The target is an ASCH domain-containing protein from Treponema.

Target sequence: MTELDEYWNKFISETGRSQDDKCAGDLNFEAKGFVGDEKVALVLGGQKTAFFASWPTFSIDMEPLPVSGELYIVVDRANNPRCVIELESVEIVPFNEVTWEMARQEGEDENLGAWKERQQDALEDEAALVGFEFTPDIKLVFQTFKVVYRG

Starting nanobody, numbered sequentially like the target: QVQLVESGGGLAKPGGSLRLSCVATGTLRGVLSKGWYRQAPGKDRELVAEIDVDGSTEYADSVKGRFTISRDDAKNAVYLQMSDLKSEDTAVYYCNIAFYSTRHRPTGFGSYWGQGTRVTVSS

Modelled complex:
Amino acid sequence: MTELDEYWNKFISETGRSQDDKCAGDLNFEAKGFVGDEKVALVLGGQKTAFFASWPTFSIDMEPLPVSGELYIVVDRANNPRCVIELESVEIVPFNEVTWEMARQEGEDENLGAWKERQQDALEDEAALVGFEFTPDIKLVFQTFKVVYRG
Amino acid sequence: QVQLVESGGGLAKPGGSLRLSCVATGTLRGVLSKGWYRQAPGKDRELVAEIDVDGSTEYADSVKGRFTISRDDAKNAVYLQMSDLKSEDTAVYYCNIAFYSTRHRPTGFGSYWGQGTRVTVSS
Repeated sequence: MTELDEYWNKFISETGRSQDDKCAGDLNFEAKGFVGDEKVALVLGGQKTAFFASWPTFSIDMEPLPVSGELYIVVDRANNPRCVIELESVEIVPFNEVTWEMARQEGEDENLGAWKERQQDALEDEAALVGFEFTPDIKLVFQTFKVVYRG
Repeated sequence: QVQLVESGGGLAKPGGSLRLSCVATGTLRGVLSKGWYRQAPGKDRELVAEIDVDGSTEYADSVKGRFTISRDDAKNAVYLQMSDLKSEDTAVYYCNIAFYSTRHRPTGFGSYWGQGTRVTVSS
């Protein structure tokens, strides 16, 4: 990933961050291409400051949860780097306990009901493909973040 | 790990045809979609065609009616049949597979990309 390495080095150089700061990975919001880069635009516009991921997929992958302070390169659907974010909080939240205060931070929905409908549809698709089952108490990984570099 | 190997690019005349192939090596799980992107010199990479896990297809407006995406799940392959080629189809074509995984991906999904195969359409 030479282009992402160059972007990371540019970030470190332009912001004066320590060479010891590490990229924890890249962050892709859109898995299907024809829906556009709308979520990246929401991040850059400041409307999107959080996202949810399914906990079962972390468990199946045997992957530790992300940690507050980790830095990620956000990429668009064509894999171009667009910004660097820093995770601020990481919480496990059951689907049926998500509040509008949490859900509105994703910037993608008009109300909690719309968020639940969209999220349940996505979780059911993921469950079928990954090998878990949707239940109303399915654990989600709620992650909040700030943009720390836009260059 | 999974690697994507494209083939089938080359030189074509306007009105001609090419068939691109992409074969994945390794084990795939949690696949959401497979697709073809292209990048012409000096331009942004753009999505050309996508086939979802349920077999549904979508195409960029510029290629509708001329290109067909298909797959062979037994071979871990995805194809792009290109017909009625035009000079504006000249680009490097990249295979992409989107999947669910959390390894260094806090959203729970990401992509594999091929190295690209060049298509040149000229008289």

All structures and binding effects described here were computed, and none was measured.

## Variant 1

R103T/S111P, in CDR3, underperformed the starting nanobody in silico by a wide margin. Neither position had offered much contact, and both new residues only grazed target N28. The binder moved, however, and its T102 lost target T57, F58 and a backbone hydrogen bond to D61. The backbone restriction imposed by proline may have disturbed the loop.

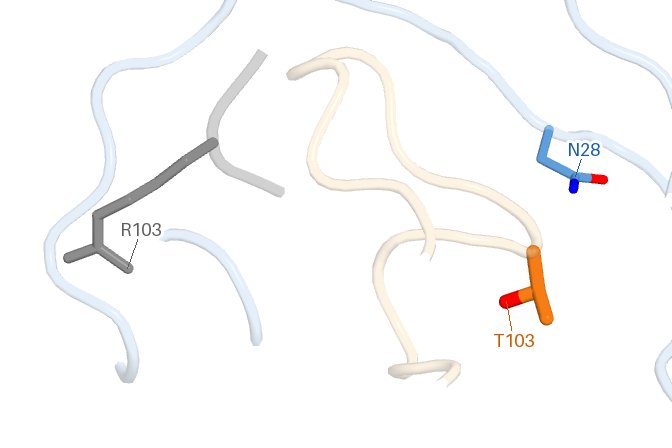
R103T near target N28, with the old binder overlaid on the new pose (old side chain gray, new orange, target blue). Here and below, any dashes link polar atoms that lie close in one sampled model; only those that persist from model to model count as bonds in the text.

## Variant 2

The CDR3 mutations A98I/S101Y/T102R/F109Q were predicted to destabilize the complex severely. Binder T102 had nestled against target T57, F58 and E63 and hydrogen-bonded to D61, whereas the long arginine hardly engaged. Q109 replaced phenylalanine's contacts with target N28, F29 and A31 with a hydrogen bond to the E30 backbone, probably a poor exchange for nonpolar surface. The binder also shifted.

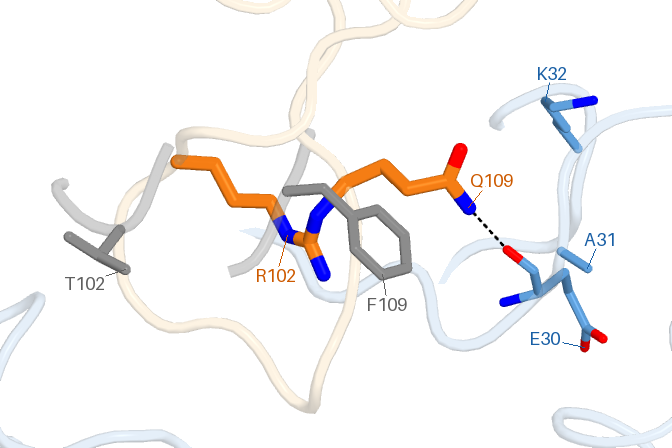
T102R and F109Q with target E30, A31 and K32, old and new poses overlaid.

## Variant 3

V31L/D52T/Y100E/G108P, spanning all three CDRs, was expected to hurt greatly. No reliable binding arrangement emerged, so the new contacts are unknown. The mutations removed the salt bridge from binder D52 to target K32 and the ring of Y100, which had rested on target E126, L129 and V130. A glutamate there might be repelled by E126.

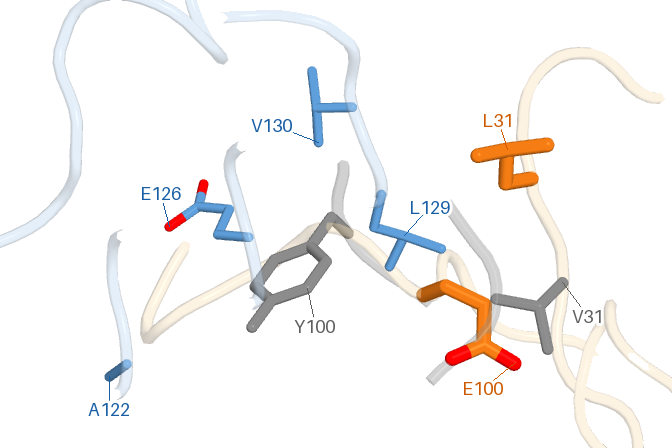
Y100E and V31L with target A122, E126, L129 and V130.

## Variant 4

G30A/L32I, in CDR1, outperformed the start in silico and became the best design so far. Both original residues had only skimmed the target. The added methyl of A30 reached target V130, and the differently branched I32 settled against target A31 and K32. These small nonpolar adjustments probably improved the fit, although their contributions could not be separated.

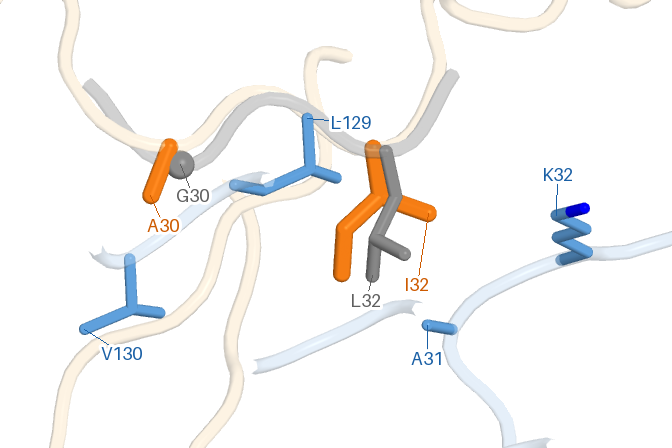
L32I and G30A with target A31, K32, L129 and V130.

## Variant 5

S33M/S101P/R103D/T107S was expected to be a weaker binder than variant 4. In CDR3, T107 had touched target L27, F29 and F51, but serine, lacking its methyl, showed only a backbone hydrogen bond with N28. D103 gave up arginine's contact with target E63. In CDR1, M33 reached target K32, apparently without making up for these losses.

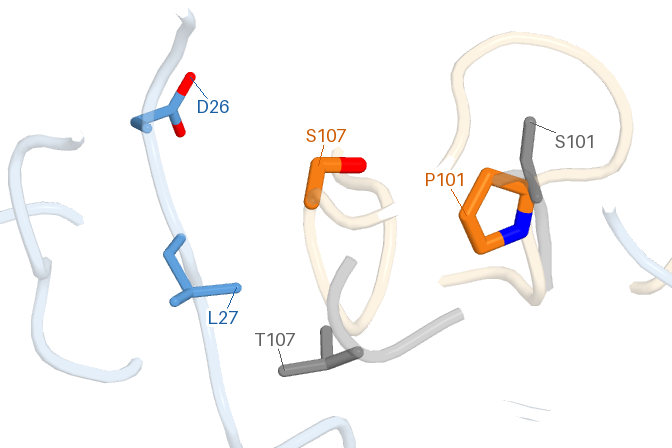
T107S and S101P with target D26 and L27, poses overlaid.

## Variant 6

I32E/D52Y/E58L/N96Y was predicted to be very harmful. The salt bridge to target K32 passed from binder position 52 in CDR2 to position 32 in CDR1, and L58 added contact with target G33. In CDR3, the bulky Y96 lost asparagine's hydrogen bond to target R77. The binder repositioned and its P106 left target L27, suggesting that the local gains cost it the overall fit.

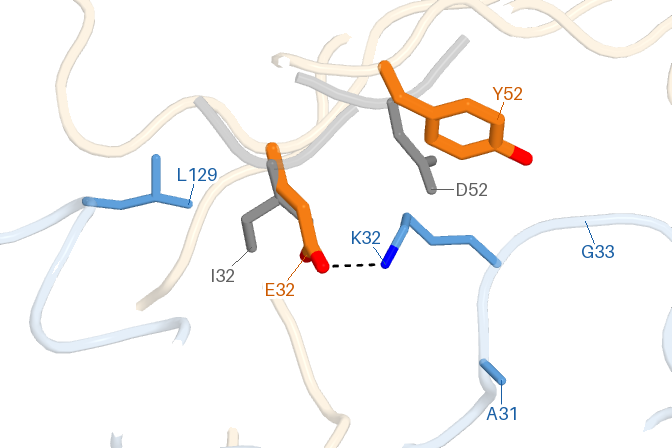
I32E and D52Y with target A31, K32, G33 and L129.

## Variant 7

R103E/H104G, in CDR3, was predicted to be harmless but no improvement, and was not kept. Like the arginine before it, E103 touched target E63, now bringing like charges together. Position 104 remained marginal, near target A24 to D26 and Y72. Neither side chain therefore seemed essential.

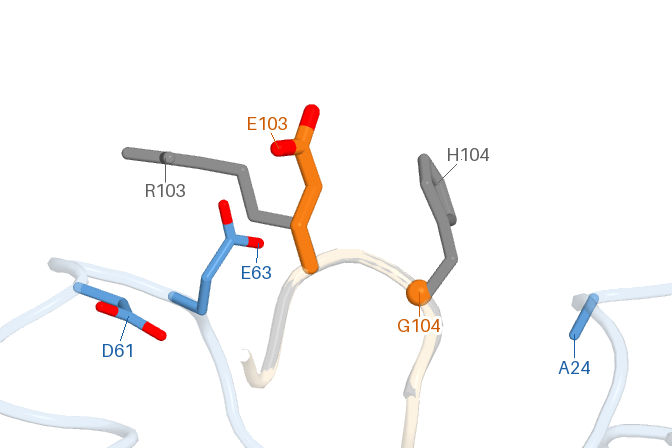
H104G and R103E with target A24, D61 and E63.

## Variant 8

With A30Y/Y100F/G108D/F109Y, the nanobody was expected to bind much more weakly. Y30 in CDR1 gained a hydrogen bond to target D61, but CDR3 fared badly. F100 exchanged target V130 for T57, D108 found no lasting partner, and Y109 left the target's N28 to A31 loop for L4 and D26. The added hydroxyl or the loss of a flexible glycine may have displaced this segment.

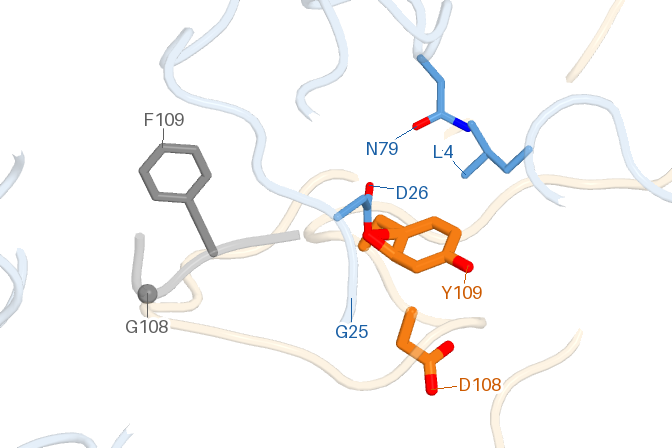
F109Y and G108D with target L4, G25, D26 and N79, poses overlaid.

## Variant 9

V31M/T102V fell far short of variant 4 in silico. In CDR1, M31 brushed target L129 just as valine had. In CDR3, V102 kept target T57 and F58 but lost E63 and both the side-chain and backbone hydrogen bonds to D61. A fully nonpolar branched residue may sit poorly beside these acids, though the methionine could also have contributed.

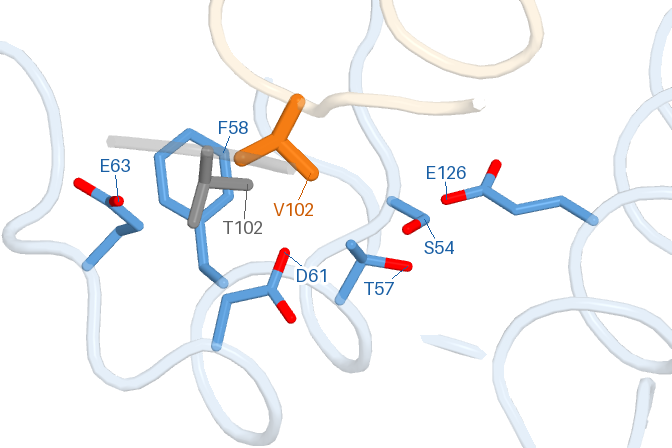
T102V with target T57, F58, D61 and E63.

## Variant 10

A large destabilization was predicted for A30K/I32G/Y100W/P106D. K30 in CDR1 formed a salt bridge with target D61, but binder R29 lost its own, and G32 lost touch with the target. In CDR3, P106 had lain among target L27, F51, P66 and Y72, with a backbone hydrogen bond to Q143. Aspartate, presumably ill suited to this hydrophobic patch, kept none of that. The binder shifted, although W100 retained tyrosine's partners.

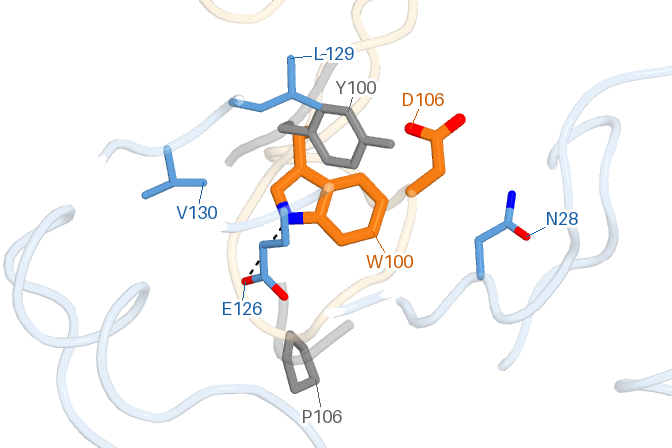
P106D and Y100W with target N28, E126, L129 and V130, poses overlaid.

## Variant 11

I32L/F109N was expected to hurt substantially. Restoring the CDR1 leucine gave up target A31 and K32, while the small, polar N109 in CDR3 lost phenylalanine's hold on target N28 to A31, and the binder moved. Because leucine had been present at the start, the loss of hydrophobic bulk at 109 was the likelier main cause.

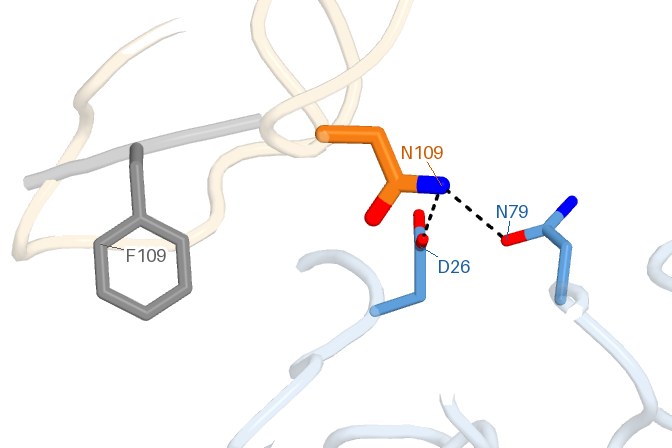
F109N with target D26 and N79, poses overlaid.

## Variant 12

S33D/S101N/R105F/P106S underperformed heavily in silico. Positions 33 in CDR1 and 101 in CDR3 stayed peripheral. S106 left proline's hydrophobic patch for target A53 and a hydrogen bond to the F52 backbone. The neighboring F105 reached target L27, but apparently could not stand in for the proline.

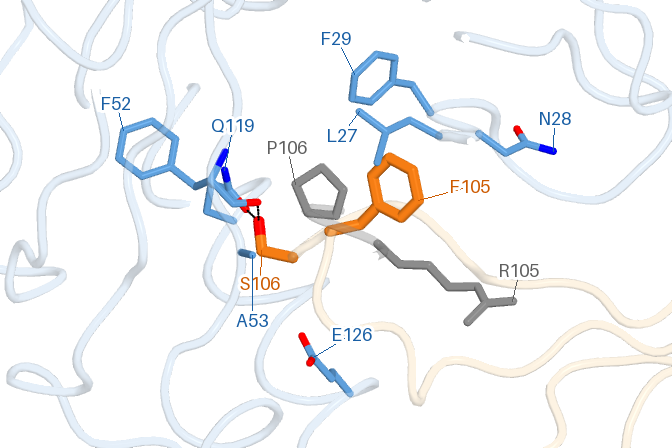
P106S and R105F with target L27, F52 and A53, poses overlaid.

## Variant 13

The CDR3 pair T102G/P106L was predicted to be harmful. G102 retained only the backbone hydrogen bond to target D61. L106, although hydrophobic, made no persistent contact, and binder T107 lost its links to target N28 and F29. Proline's compact ring and fixed backbone thus seemed to matter beyond hydrophobicity alone.

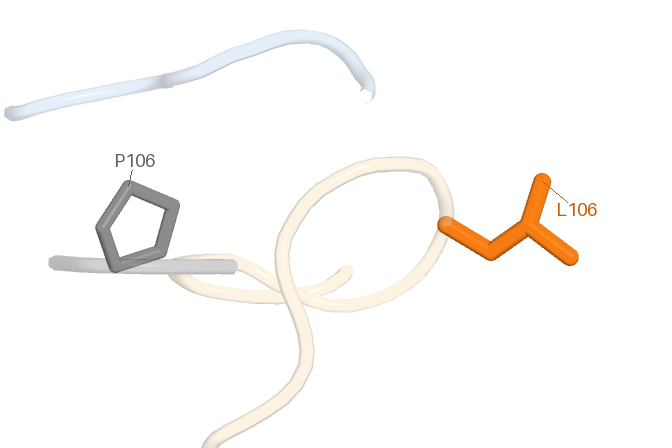
P106L, poses overlaid, with no target residue near enough to draw.

## Variant 14

E50K/Y100W/F109Y/S111G was expected to be a far weaker binder. E50 in CDR2 had touched target K32 and F34, hydrogen-bonded to the G33 backbone and formed a salt bridge with R77. Lysine bonded to the A31 backbone instead and brought a probably repulsive charge near R77. In CDR3, G111 lost serine's hydrogen bond to R77, Y109 kept only target N28 and A31, and W100 preserved tyrosine's contacts. The binder was displaced.

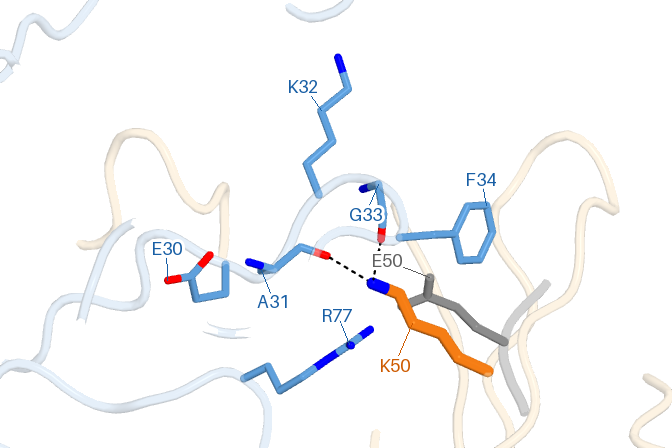
E50K with target A31, K32, G33, F34 and R77.

## Variant 15

For E50D/S101Y/H104K/R105M, the prediction was a strongly destabilized complex. D50 in CDR2 kept the negative charge but scarcely reached glutamate's partners, suggesting that length mattered too. In CDR3, the formerly marginal positions 104 and 105 now met the target, K104 at L27, F51 and Y72 and M105 at N28. The binder shifted, and its A30 and I32 lost target V130 and A31, respectively.

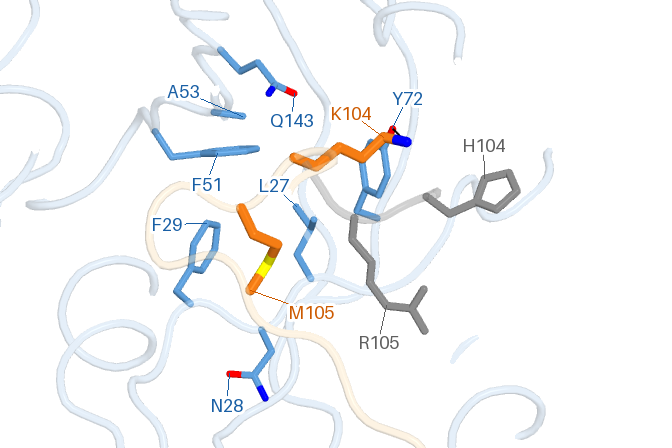
H104K and R105M with target L27, N28, F51 and Y72, poses overlaid.

## Variant 16

S33V/A98V/T102A/F109L was predicted to stabilize the complex and replaced variant 4 as the best design so far. V33 in CDR1 stayed peripheral, while in CDR3 the larger V98 closed on target A31 and L109 retained target F29 to A31. A102 kept target T57, F58, E63 and the backbone hydrogen bond to D61, so threonine's hydroxyl appeared dispensable, perhaps because binder S101 now also bonded to D61. No single mutation could be credited.

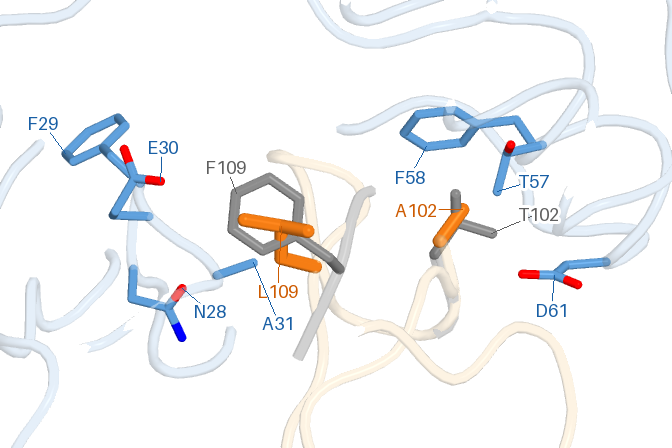
T102A and F109L with target F29, E30, A31, T57, F58 and D61.

## Variant 17

V53F/D54R/F99R/R105S outperformed variant 16 in silico and was carried forward. In CDR2, V53 had only grazed target L129, whereas phenylalanine lay against both D125 and L129. R54 formed a salt bridge with target D125, where aspartate had had no partner. Added surface and complementary charge at this helix plausibly explained the gain, since the two CDR3 positions made little or no contact.

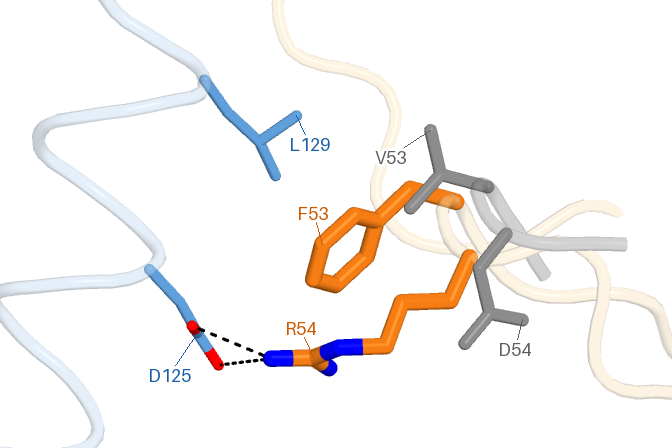
V53F and D54R with target D125 and L129.

## Variant 18

V98W/Y100S, in CDR3, was expected to hurt markedly relative to variant 17. The large W98 exchanged target A31 for N28 and R77, and binder I32 also lost A31. S100 was apparently too short to cover target E126, L129 and V130 as tyrosine had.

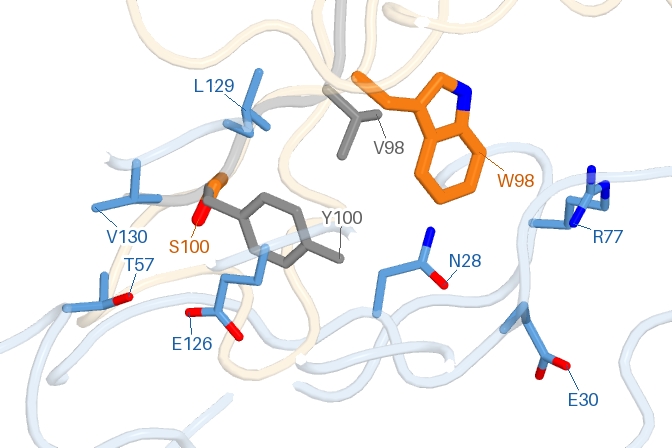
Y100S and V98W with target N28, R77, E126, L129 and V130.

## Final design

Variant 17 was the best overall, with a confidently modelled interface, and was expected to be a much stronger binder than the start. It carried G30A/L32I/S33V/V53F/D54R/A98V/F99R/T102A/R105S/F109L.

Final sequence: QVQLVESGGGLAKPGGSLRLSCVATGTLRAVIVKGWYRQAPGKDRELVAEIDFRGSTEYADSVKGRFTISRDDAKNAVYLQMSDLKSEDTAVYYCNIVRYSARHSPTGLGSYWGQGTRVTVSS

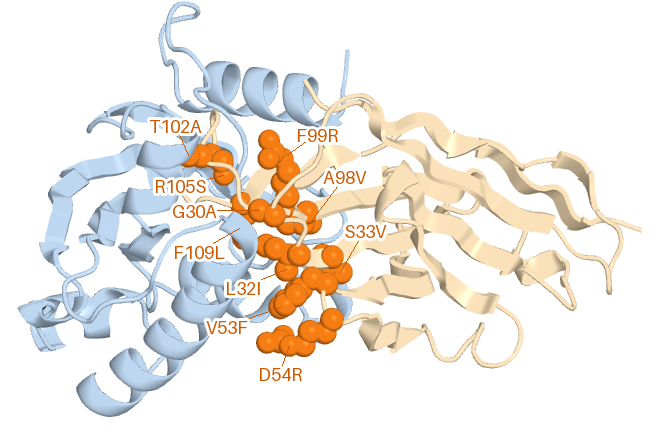
The final complex, with the target pale blue, the binder pale orange and the mutated side chains as orange spheres.

The predictions favored a CDR3 that kept P106 and T107 against the target's hydrophobic patch around L27 and F51, and Y100 against target E126, L129 and V130. Binder position 102 suited a small residue that preserved the backbone hydrogen bond to target D61. Around target A31, moderately sized nonpolar residues were preferred: I32, V98 and L109. Binder A30 and F53 extended coverage of the helix bearing L129.

Charges were best matched to their neighbors, with binder R29 at target D61, R54 at D125, D52 at K32 and a full-length E50 beside K32 to F34 and R77. Framework residues Y37, R45, L47 and W113 supported the interface at target G33, F34 and R77 to N79, while binder positions 103 and 104 appeared tolerant.

The predictions disfavored replacing binder E50, Y100 or P106, placing polar side chains at 109, and adding bulk at 102. Because mutations were always combined, these preferences remain inferences. New salt bridges or hydrogen bonds did not rescue variants that lost the existing fit.